# Reading an antibody interface on a heavy metal response regulator

The surface this antibody covers is built around a helix near the start of the target chain, together with the loop leading into it, a neighboring helix and part of a strand. It mixes hydrophobic side chains with polar and charged ones. The target is a heavy metal response regulator from Pseudomonadota, possibly just one domain of it, and the binder is an antibody Fv.

Target: MRLELTAKEFSLLSVLARRQGEILSKTSIAEMVWDINFDSDANVVEVAIKRLRAKLDGPHEQKLLHTIRGMGYVLENRGAD

Starting design: VH: QVQLVQSGAEVKKPGSSVKVSCKASGGNIKKLVISWVRQAPGQGLEWMGWILGFGSFTNYAQKFQGRVIITADESSNTAYMELNSLKSEDTAVYYCAKLRENYGPRGRGGGSFYLDIWGQGTMVTVSS VL: DIVLTQTPLSLPVSLGDQASISCRSSQSLLSSDGNNKLHWYLQKPGQSPKLLIYKASNRASGVPDRFSGSGSGTDFTLKISRVEAEDLGVYFCSQNLEVVRFTFGAGTKLELK

Here is the predicted structure of the unmutated complex.
């Protein structure tokens, strides 16, 4: 599957893929990809996740990049649904 | 440490195809990004494309789009590069290499990527 | 595409000499994250390339401190304070300002006089 990603989107995908199956908090992702600490606005993570999910799964599906409410995000293949 | 071991040299005729393997050890191919880079005799390095093993996501250099197919097989922990419609100018050593992301000293801003582990190279000769 | 121009293409030296290799980019490699996306590789005769310097000035693991990288933006330099026999080979600069599109300089061959 061909992907055209920005540097930040690729960095985000790379972090998630290295820890595939592991739920990563918004704060952890912000620190690893944007070097943003706890006191920073982490809205950039939510925007980047939305953009990356649209490229991986399409705008209305979560086959590979999942949001786990109250916990964070995980990259894993859960099959079609 | 991750190590990358490539398949042996090949001699091919024009118009045929070649498929070079790159077996990873010390790491899981599913978690790696593997790039392919070639070097014609006496020439510099030319990037061909990459694959992320998870989901088999790929990107190819414009020059090779339509002729190159990069795949990964999780069960054998091996990446493959197939180049079709070979011409004499495709004679080169083909390398696989692992992409590494490095963050700044404070972890400030990801997106610094470079090739830290390289396979030994596979010579592909295309001659009539 | 971003073009990297290396000079010189061939650099004859005696062992113990100081060597200096230049890489000039057609566009700035200084990213908004504050990092220069310029890296150096050494390819010894008969071997695959190996990472030497990443992000313009950081030595890769196991690289002796006689190697140093400097520069920012469009102009970068690799220096070897005292050339040893094991340093002979071809040096390539590389950029990936856009993460999926690597380009390489043509190489500088460091060889004995």
């Amino acid at each position: 599957m061909r992907l055209e990603l920005t540097a930040k989107e690729f960095s985000l995908l790379s972090v998630l893929a290295r820890r595939q199956g592991e739920i990563l908090s918004k704060t952890s992702i912000a620190e690893m990809v944007w070097d943003i600490n706890f006191d920073s606005d982490a809205n950039v993570v939510e925007v980047a996740i939305k953009r990356l999910r649209a490229k991986l799964d399409g705008p209305h599906e979560q086959k590979l990049l999942h949001t786990i409410r109250g916990m964070g995000y995980v990259l894993e293949n859960r099959g079609a649904d | 440490q991750v190590q990358l071991v490539q398949s042996g040299a090949e001699v091919k005729k024009p118009g045929s195809s070649v498929k070079v393997s790159c077996k990873a050890s010390g790491g899981n191919i599913k978690k790696l990004v593997i790039s392919w880079v070639r070097q014609a005799p006496g020439q510099g390095l030319e990037w061909m494309g990459w694959i992320l093993g998870f989901g088999s996501f790929t990107n190819y250099a414009q020059k090779f789009q339509g002729r190159v197919i990069i795949t990964a097989d999780e069960s054998s922990n091996t990446a493959y590069m197939e180049l079709n419609s070979l011409k004499s100018e495709d004679t080169a050593v083909y390398y696989c290499a692992k992409l590494r992301e490095n963050y700044g000293p404070r972890g400030r801003g990801g997106g610094s990527f470079y090739l830290d582990i390289w396979g030994q190279g596979t010579m592909v000769t295309v001659s009539s | 595409d971003i073009v990297l121009t290396q000079t010189p293409l061939s650099l004859p030296v005696s062992l113990g000499d100081q060597a200096s290799i230049s890489c000039r980019s057609s566009q700035s490699l200084l990213s908004s994250d504050g990092n220069n996306k310029l890296h150096w590789y050494l390819q010894k005769p008969g071997q695959s390339p190996k990472l030497l310097i990443y992000k313009a000035s950081n030595r890769a693991s196991g690289v002796p401190d006689r190697f140093s990288g400097s520069g920012s933006g469009t102009d970068f330099t690799l220096k070897i304070s005292r050339v040893e026999a094991e340093d002979l080979g071809v040096y390539f600069c590389s950029q990936n300002l856009e993460v999926v599109r690597f380009t390489f300089g043509a190489g500088t061959k460091l060889e004995l006089k």

Binder residues carry the prefix H: or L: for the heavy or light chain, each numbered sequentially; target residues have no prefix. Every structure and every effect on binding described here is a model's prediction, presumably a reasonable guess, and none has been measured. Each step alters the reference, meaning the best design so far, and is compared with it.

## 1. H:F54L and L:R101T

The pair H:F54L and L:R101T is strongly disfavored by the calculation. In the reference, H:F54 in CDR-H2 lies against Q20, L64, L75 and E76, while L:R101 in CDR-L3 forms a salt bridge with E4, though it also sits near the positive R2. Leucine offers less surface than phenylalanine, and threonine has no charge. The variant cannot be placed reliably on the target, and either change could be responsible. Neither is kept.

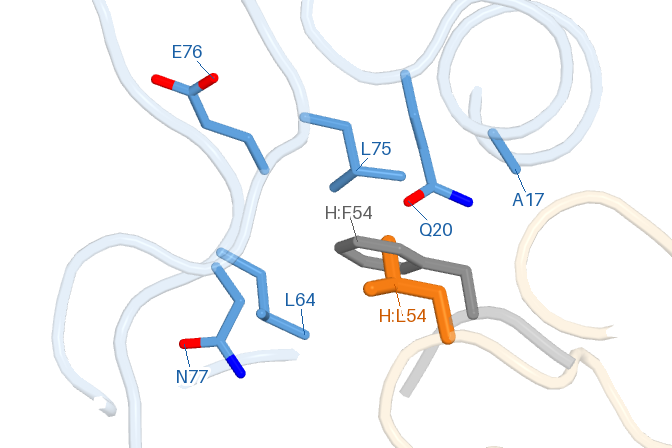
H:F54L near Q20, L64, L75 and E76, with the old side chain in gray, the new one in orange and target residues in blue. Only one of the repeated predictions is pictured each time, with dashes for its possible hydrogen bonds; the discussion ignores those that don't recur across predictions.

## 2. H:F113Y and L:V100P

With H:F113Y and L:V100P, predicted affinity is higher. Tyrosine, in CDR-H3, preserves the ring's packing on F10 and S11 and adds a hydrogen bond to S11. Proline, in CDR-L3, rests against F10, which valine only grazed. Elsewhere, H:F57 reaches L13 and H:G109 makes a backbone hydrogen bond with E31, while H:E101 lets go of S11 and H:R106 loses its salt bridge with D35.

Both changes plausibly suit a helix face with serines beside an aromatic ring, but their contributions cannot be separated. Both enter the reference.

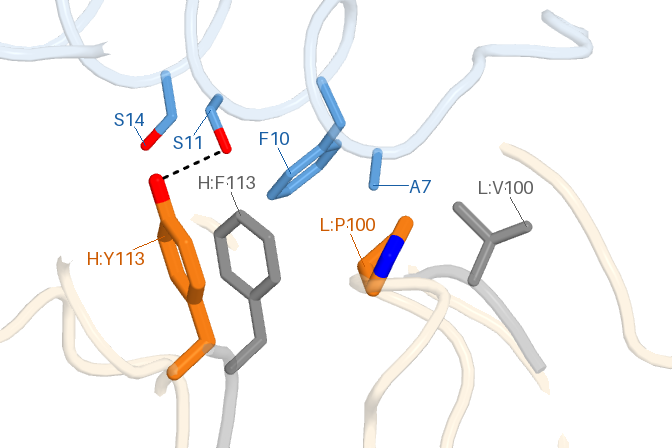
H:F113Y and L:V100P beside A7, F10, S11 and S14.

## 3. H:F57Y

H:F57Y has a negative predicted effect. The phenylalanine, in CDR-H2, sits among M1, L3, L13, L56 and L64; tyrosine retains M1, L3 and L56 but loses the other leucines. This is the same substitution just made at H:113, in a different setting. Here the neighbors are nonpolar, and the hydroxyl probably costs more to bury than it returns. H:F57 stays.

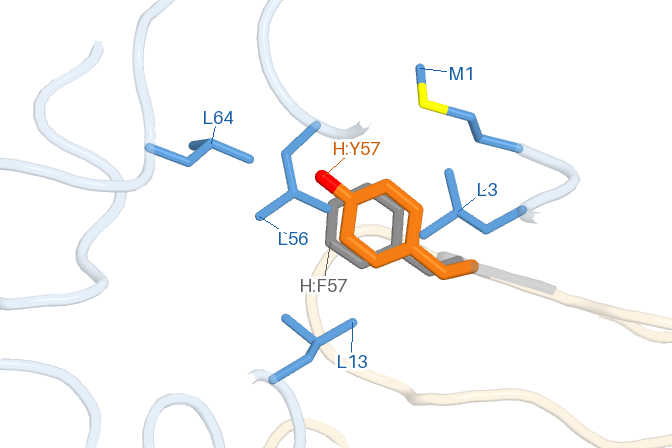
H:F57Y among M1, L3, L13, L56 and L64.

## 4. H:F54M

Predicted affinity falls with H:F54M. Methionine still touches Q20, L75 and E76, but no longer L64. Hydrophobic character alone seems insufficient: a slim, flexible chain probably fills this site less well than a flat ring. The reference is unchanged.

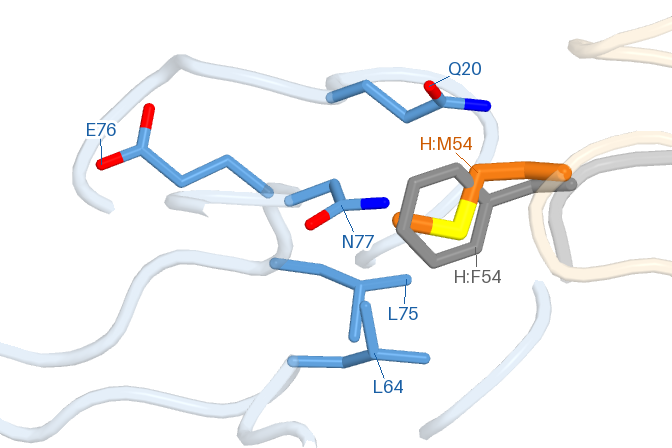
H:F54M with Q20, L64, L75 and E76.

## 5. H:G111I

The calculation favors H:G111I. Glycine at this CDR-H3 position makes no lasting contact, whereas isoleucine packs against the target's V15, M32 and V33. The loop also adjusts: H:G109 trades its backbone hydrogen bonds with E31 and M32 for one to D35, and H:Y113 gains a hydrogen bond to S14. In CDR-H2, H:F57 slips off L13.

The likely benefit is coverage of a hydrophobic patch, perhaps helped by a less flexible loop. The change is carried forward.

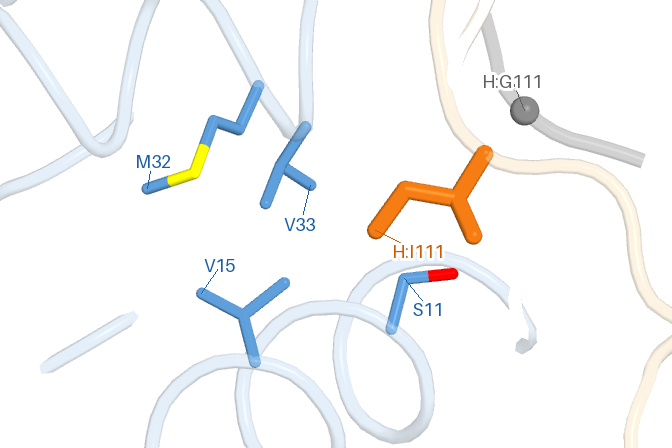
H:G111I near the target's V15, M32 and V33.

## 6. H:S56N, H:G107Y and L:S31D

Together, H:S56N, H:G107Y and L:S31D give a positive predicted effect. At H:107 in CDR-H3, glycine only brushes E31 and M32, while tyrosine packs against both. H:N56 makes the same backbone hydrogen bond with M1 as serine did, and L:31 in CDR-L1 has no persistent contact before or after.

The added ring is the most visible explanation, though no variant tests it alone. All three changes join the reference.

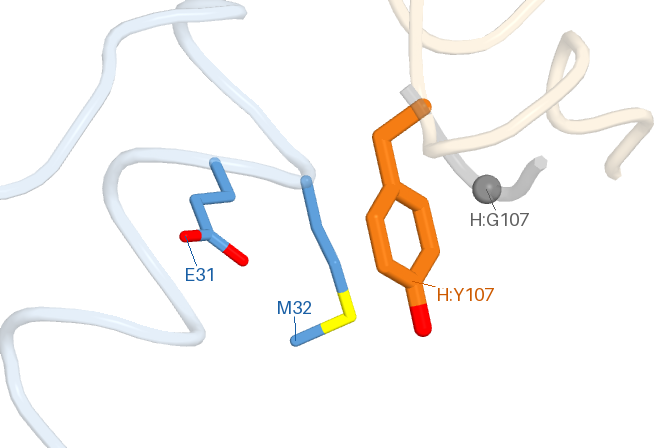
H:G107Y next to E31 and M32.

## 7. H:V33E and H:Y103W

Predicted affinity is much lower with H:V33E and H:Y103W. In CDR-H1, glutamate gives up valine's packing on F10 for a hydrogen bond to S14, and H:E101 loses its own bond to that serine. In CDR-H3, tryptophan bonds to the backbone of M32 instead of packing on V15 as tyrosine did. H:R108 gains a backbone hydrogen bond to D35, but H:W50 leaves L5 and H:N59 stops packing on L3.

New polar contacts apparently fail to repay the lost nonpolar ones, although the cost cannot be assigned to one change. Both are discarded.

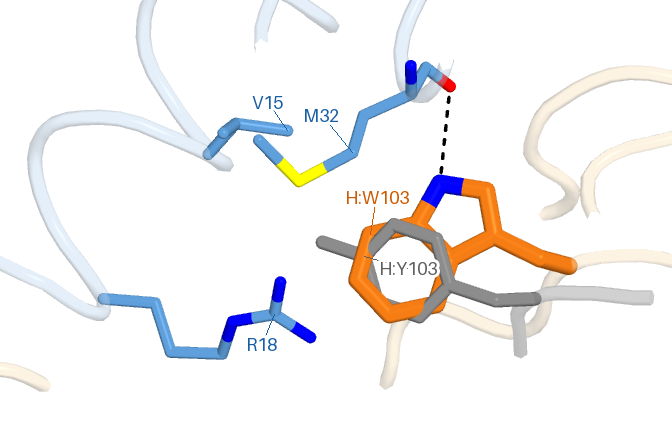
H:Y103W near V15, R18 and M32.

## 8. H:V33P

H:V33P leaves predicted affinity about the same. Proline packs on F10 as valine does, and H:F57 regains L13. One compact nonpolar side chain can apparently stand in for another here. The reference keeps valine.

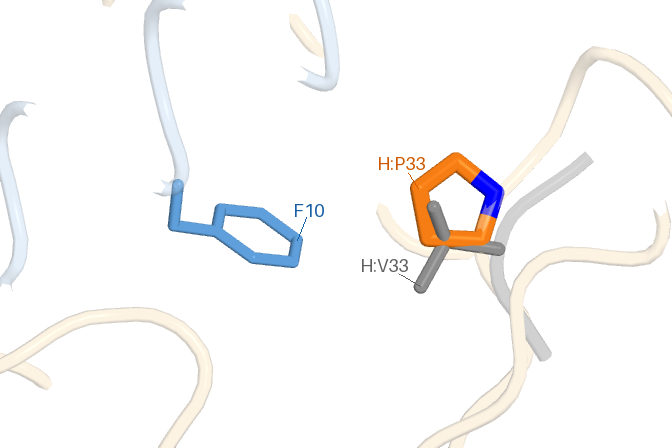
H:V33P beside F10.

## 9. L:V99L

The predicted effect of L:V99L is neutral. Valine and leucine at this CDR-L3 position both lie against A7 and F10, so the extra carbon finds no new partner. The change is not adopted.

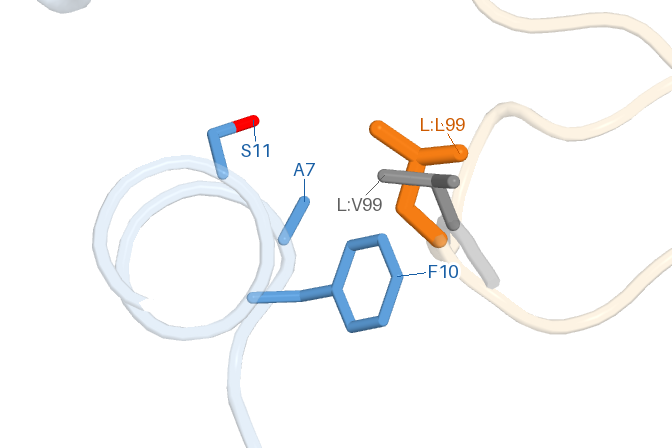
L:V99L with A7, F10 and S11.

## 10. H:V33W, H:Y107L and L:E98S

The combination of H:V33W, H:Y107L and L:E98S is disfavored by the calculation. Tryptophan extends beyond F10 to L13 and S14. H:L107 lacks the tyrosine's packing on E31 and M32, making a backbone hydrogen bond to D35 instead, while L:98 only skims A7 in either form.

Other contacts shift too. H:Y103 gains R18 and H:I111 gains S11, but H:W50 loses L5, H:N59 its packing on L3, and H:Y113 its packing on S11. The bulky tryptophan may displace its neighbors, or the missing tyrosine may matter more. None of the changes is kept.

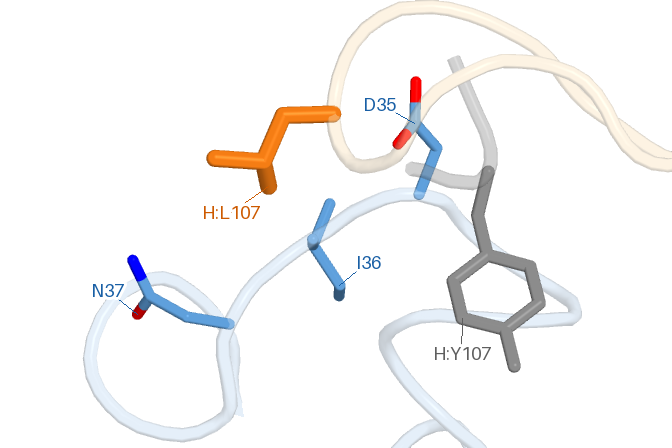
H:Y107L near D35, I36 and N37, with the old binder laid onto the new pose.

## 11. H:L99H and L:R101S

H:L99H with L:R101S has a large negative predicted effect. H:L99 in CDR-H3 packs on F10, which the more polar histidine hardly reaches. Serine at L:101 forfeits the salt bridge with E4. H:N59 also loses its hydrogen bond to E4 and its packing on L3, and H:Y107 leaves M32.

Both variants lacking L:R101 fare poorly, which suggests that the salt bridge matters, but each includes a second change. The reference stands.

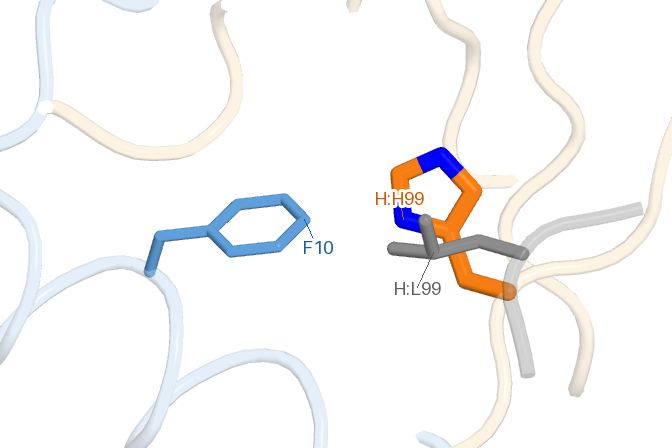
H:L99H beside F10.

## 12. H:F54N

The calculation strongly disfavors H:F54N. With the ring that contacts Q20, L64, L75 and E76 replaced, no dependable binding pose emerges. A short polar amide is presumably a poor cover for the leucines. Because this change comes alone, it shows how much the modelled complex depends on H:F54, which is retained.

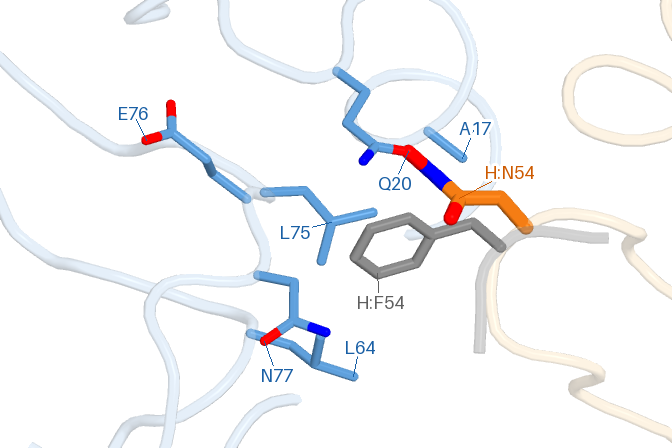
H:F54N near Q20, L64, L75 and E76.

## 13. H:F54P and H:Y107L

Predicted affinity drops sharply with H:F54P and H:Y107L. These remove the ring lying against L64 and L75 and the ring lying against E31 and M32, and the model finds no convincing placement. Proline may also distort CDR-H2. Since H:Y107L still allowed a pose in step 10, H:F54P is the likelier cause, though this remains an inference. Neither is adopted.

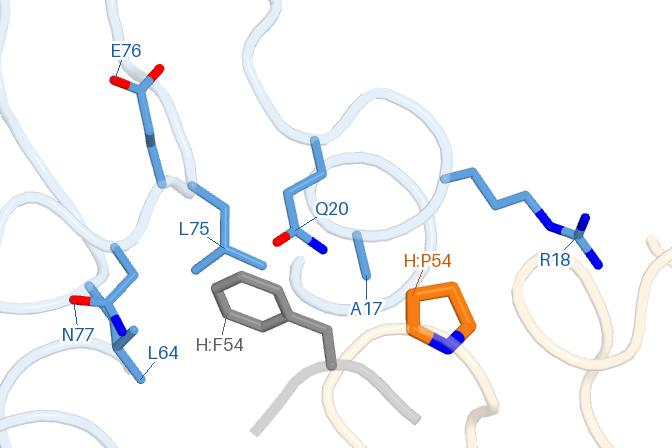
H:F54P near Q20, L64, L75 and E76.

## 14. H:N59M and H:G109N

The predicted effect of H:N59M and H:G109N is strongly negative. H:N59 in CDR-H2 packs on L3 and hydrogen bonds to its backbone and to E4; methionine merely leans on E4. H:N109 loses the backbone hydrogen bond that glycine made to D35. Also gone are the bond from framework residue H:Q65 to R2 and the packing of H:E101 on S14.

Methionine cannot reproduce an amide's hydrogen bonds, and asparagine may not suit the loop shape that glycine permits. Either could explain the result, and both are dropped.

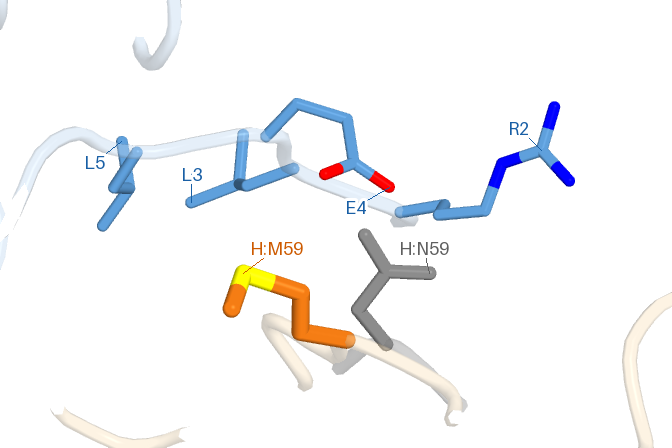
H:N59M alongside R2, L3, E4 and L5.

## 15. H:F57N

With H:F57N, predicted affinity is far lower. The phenylalanine packs among M1, L3, L56 and L64, whereas the asparagine variant has no trustworthy pose. Taken with step 3, this suggests a site that wants nonpolar bulk: adding a hydroxyl is costly, and replacing the ring with an amide much more so. H:F57 remains.

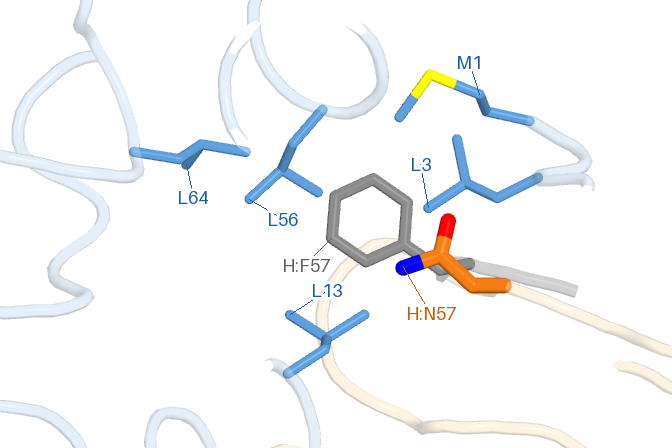
H:F57N among M1, L3, L13, L56 and L64.

## 16. H:F54W

H:F54W is disfavored by the calculation. Tryptophan touches Q20, L64, L75 and E76 just as phenylalanine does, so its partners alone do not explain the result. Elsewhere, H:F57 gains L13, but H:K30 loses its backbone hydrogen bond to Q20, and H:E101 and H:Y113 both loosen their hold on S14. The larger ring may nudge the binder out of position. The reference keeps phenylalanine.

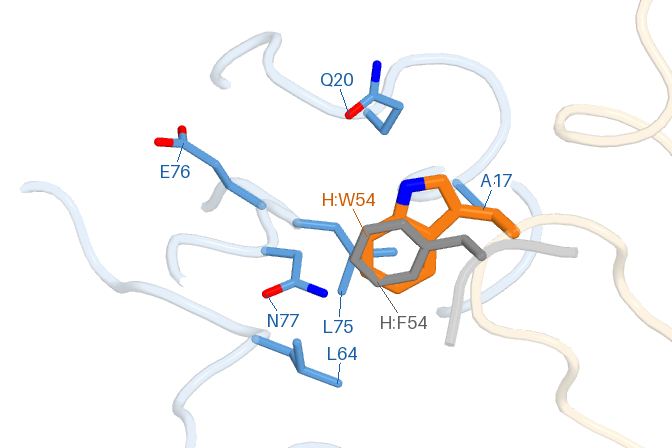
H:F54W with Q20, L64, L75 and E76.

## 17. H:N56P and L:L97I

Predicted affinity is essentially unchanged by H:N56P and L:L97I. The hydrogen bond from H:56 to M1 runs between backbones and survives with proline, consistent with its using the binder's carbonyl oxygen. Leucine and isoleucine at L:97 both make only glancing contact with A7. Neither change is carried forward.

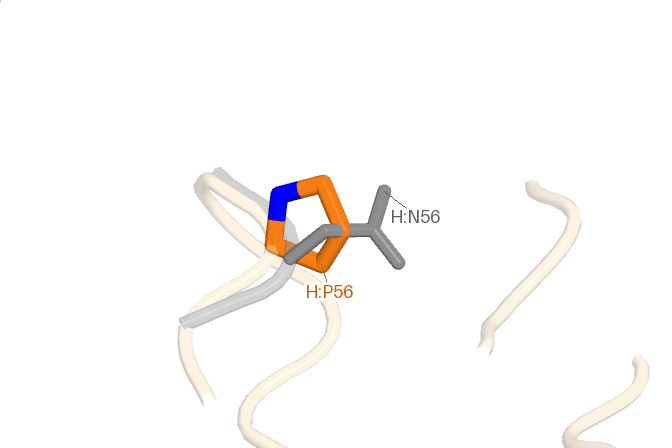
H:N56P, with no target residue close enough to be drawn.

## The resulting design

The best design is the reference established in step 6, carrying H:S56N, H:G107Y, H:G111I, H:F113Y, L:S31D and L:V100P. Its predicted affinity is much higher than that of the starting design, and its interface is modelled with moderate confidence.

Final design: VH: QVQLVQSGAEVKKPGSSVKVSCKASGGNIKKLVISWVRQAPGQGLEWMGWILGFGNFTNYAQKFQGRVIITADESSNTAYMELNSLKSEDTAVYYCAKLRENYGPRYRGGISYYLDIWGQGTMVTVSS VL: DIVLTQTPLSLPVSLGDQASISCRSSQSLLDSDGNNKLHWYLQKPGQSPKLLIYKASNRASGVPDRFSGSGSGTDFTLKISRVEAEDLGVYFCSQNLEVPRFTFGAGTKLELK

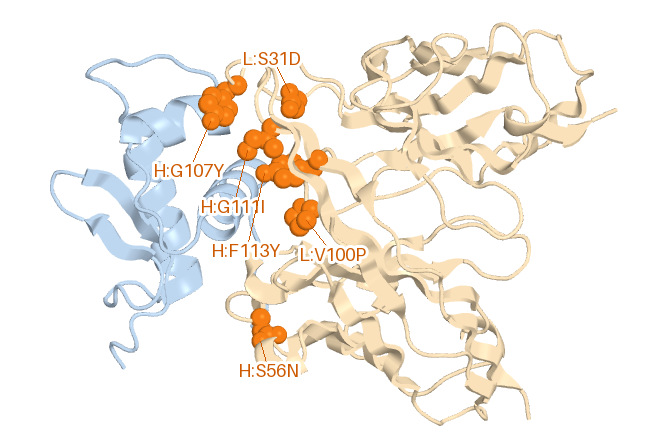
The whole final complex, with the target in pale blue, the binder in pale orange and side chains that differ from the start as orange spheres.

## What this target wants

The predictions favor phenylalanine at both H:54, against L64 and L75, and H:57, among M1, L3, L56 and L64. Every replacement tried alone at these positions lowers predicted affinity, asparagine most of all.

Around F10, they favor a nonpolar enclosure, supplied by H:V33, H:W50, H:L99, L:V99 and L:P100. H:Y113 adds a ring whose hydroxyl suits the adjacent S11 and S14. Modest nonpolar swaps at H:33 and L:99 are tolerated.

Along the target's first residues, the favored designs retain hydrogen bonds from H:56, H:T58 and H:N59, and the salt bridge between L:R101 and E4. Toward M32, they replace CDR-H3 glycines with isoleucine at H:111 and tyrosine at H:107. The isoleucine is supported by a single change, though its packing is not among the steady contacts of the final model.

The predictions argue against resizing the CDR-H2 rings or making them polar. More tentatively, since these changes came in combinations, they argue against charge or great bulk at H:33, polarity at H:99, and removing the polar partners of E4.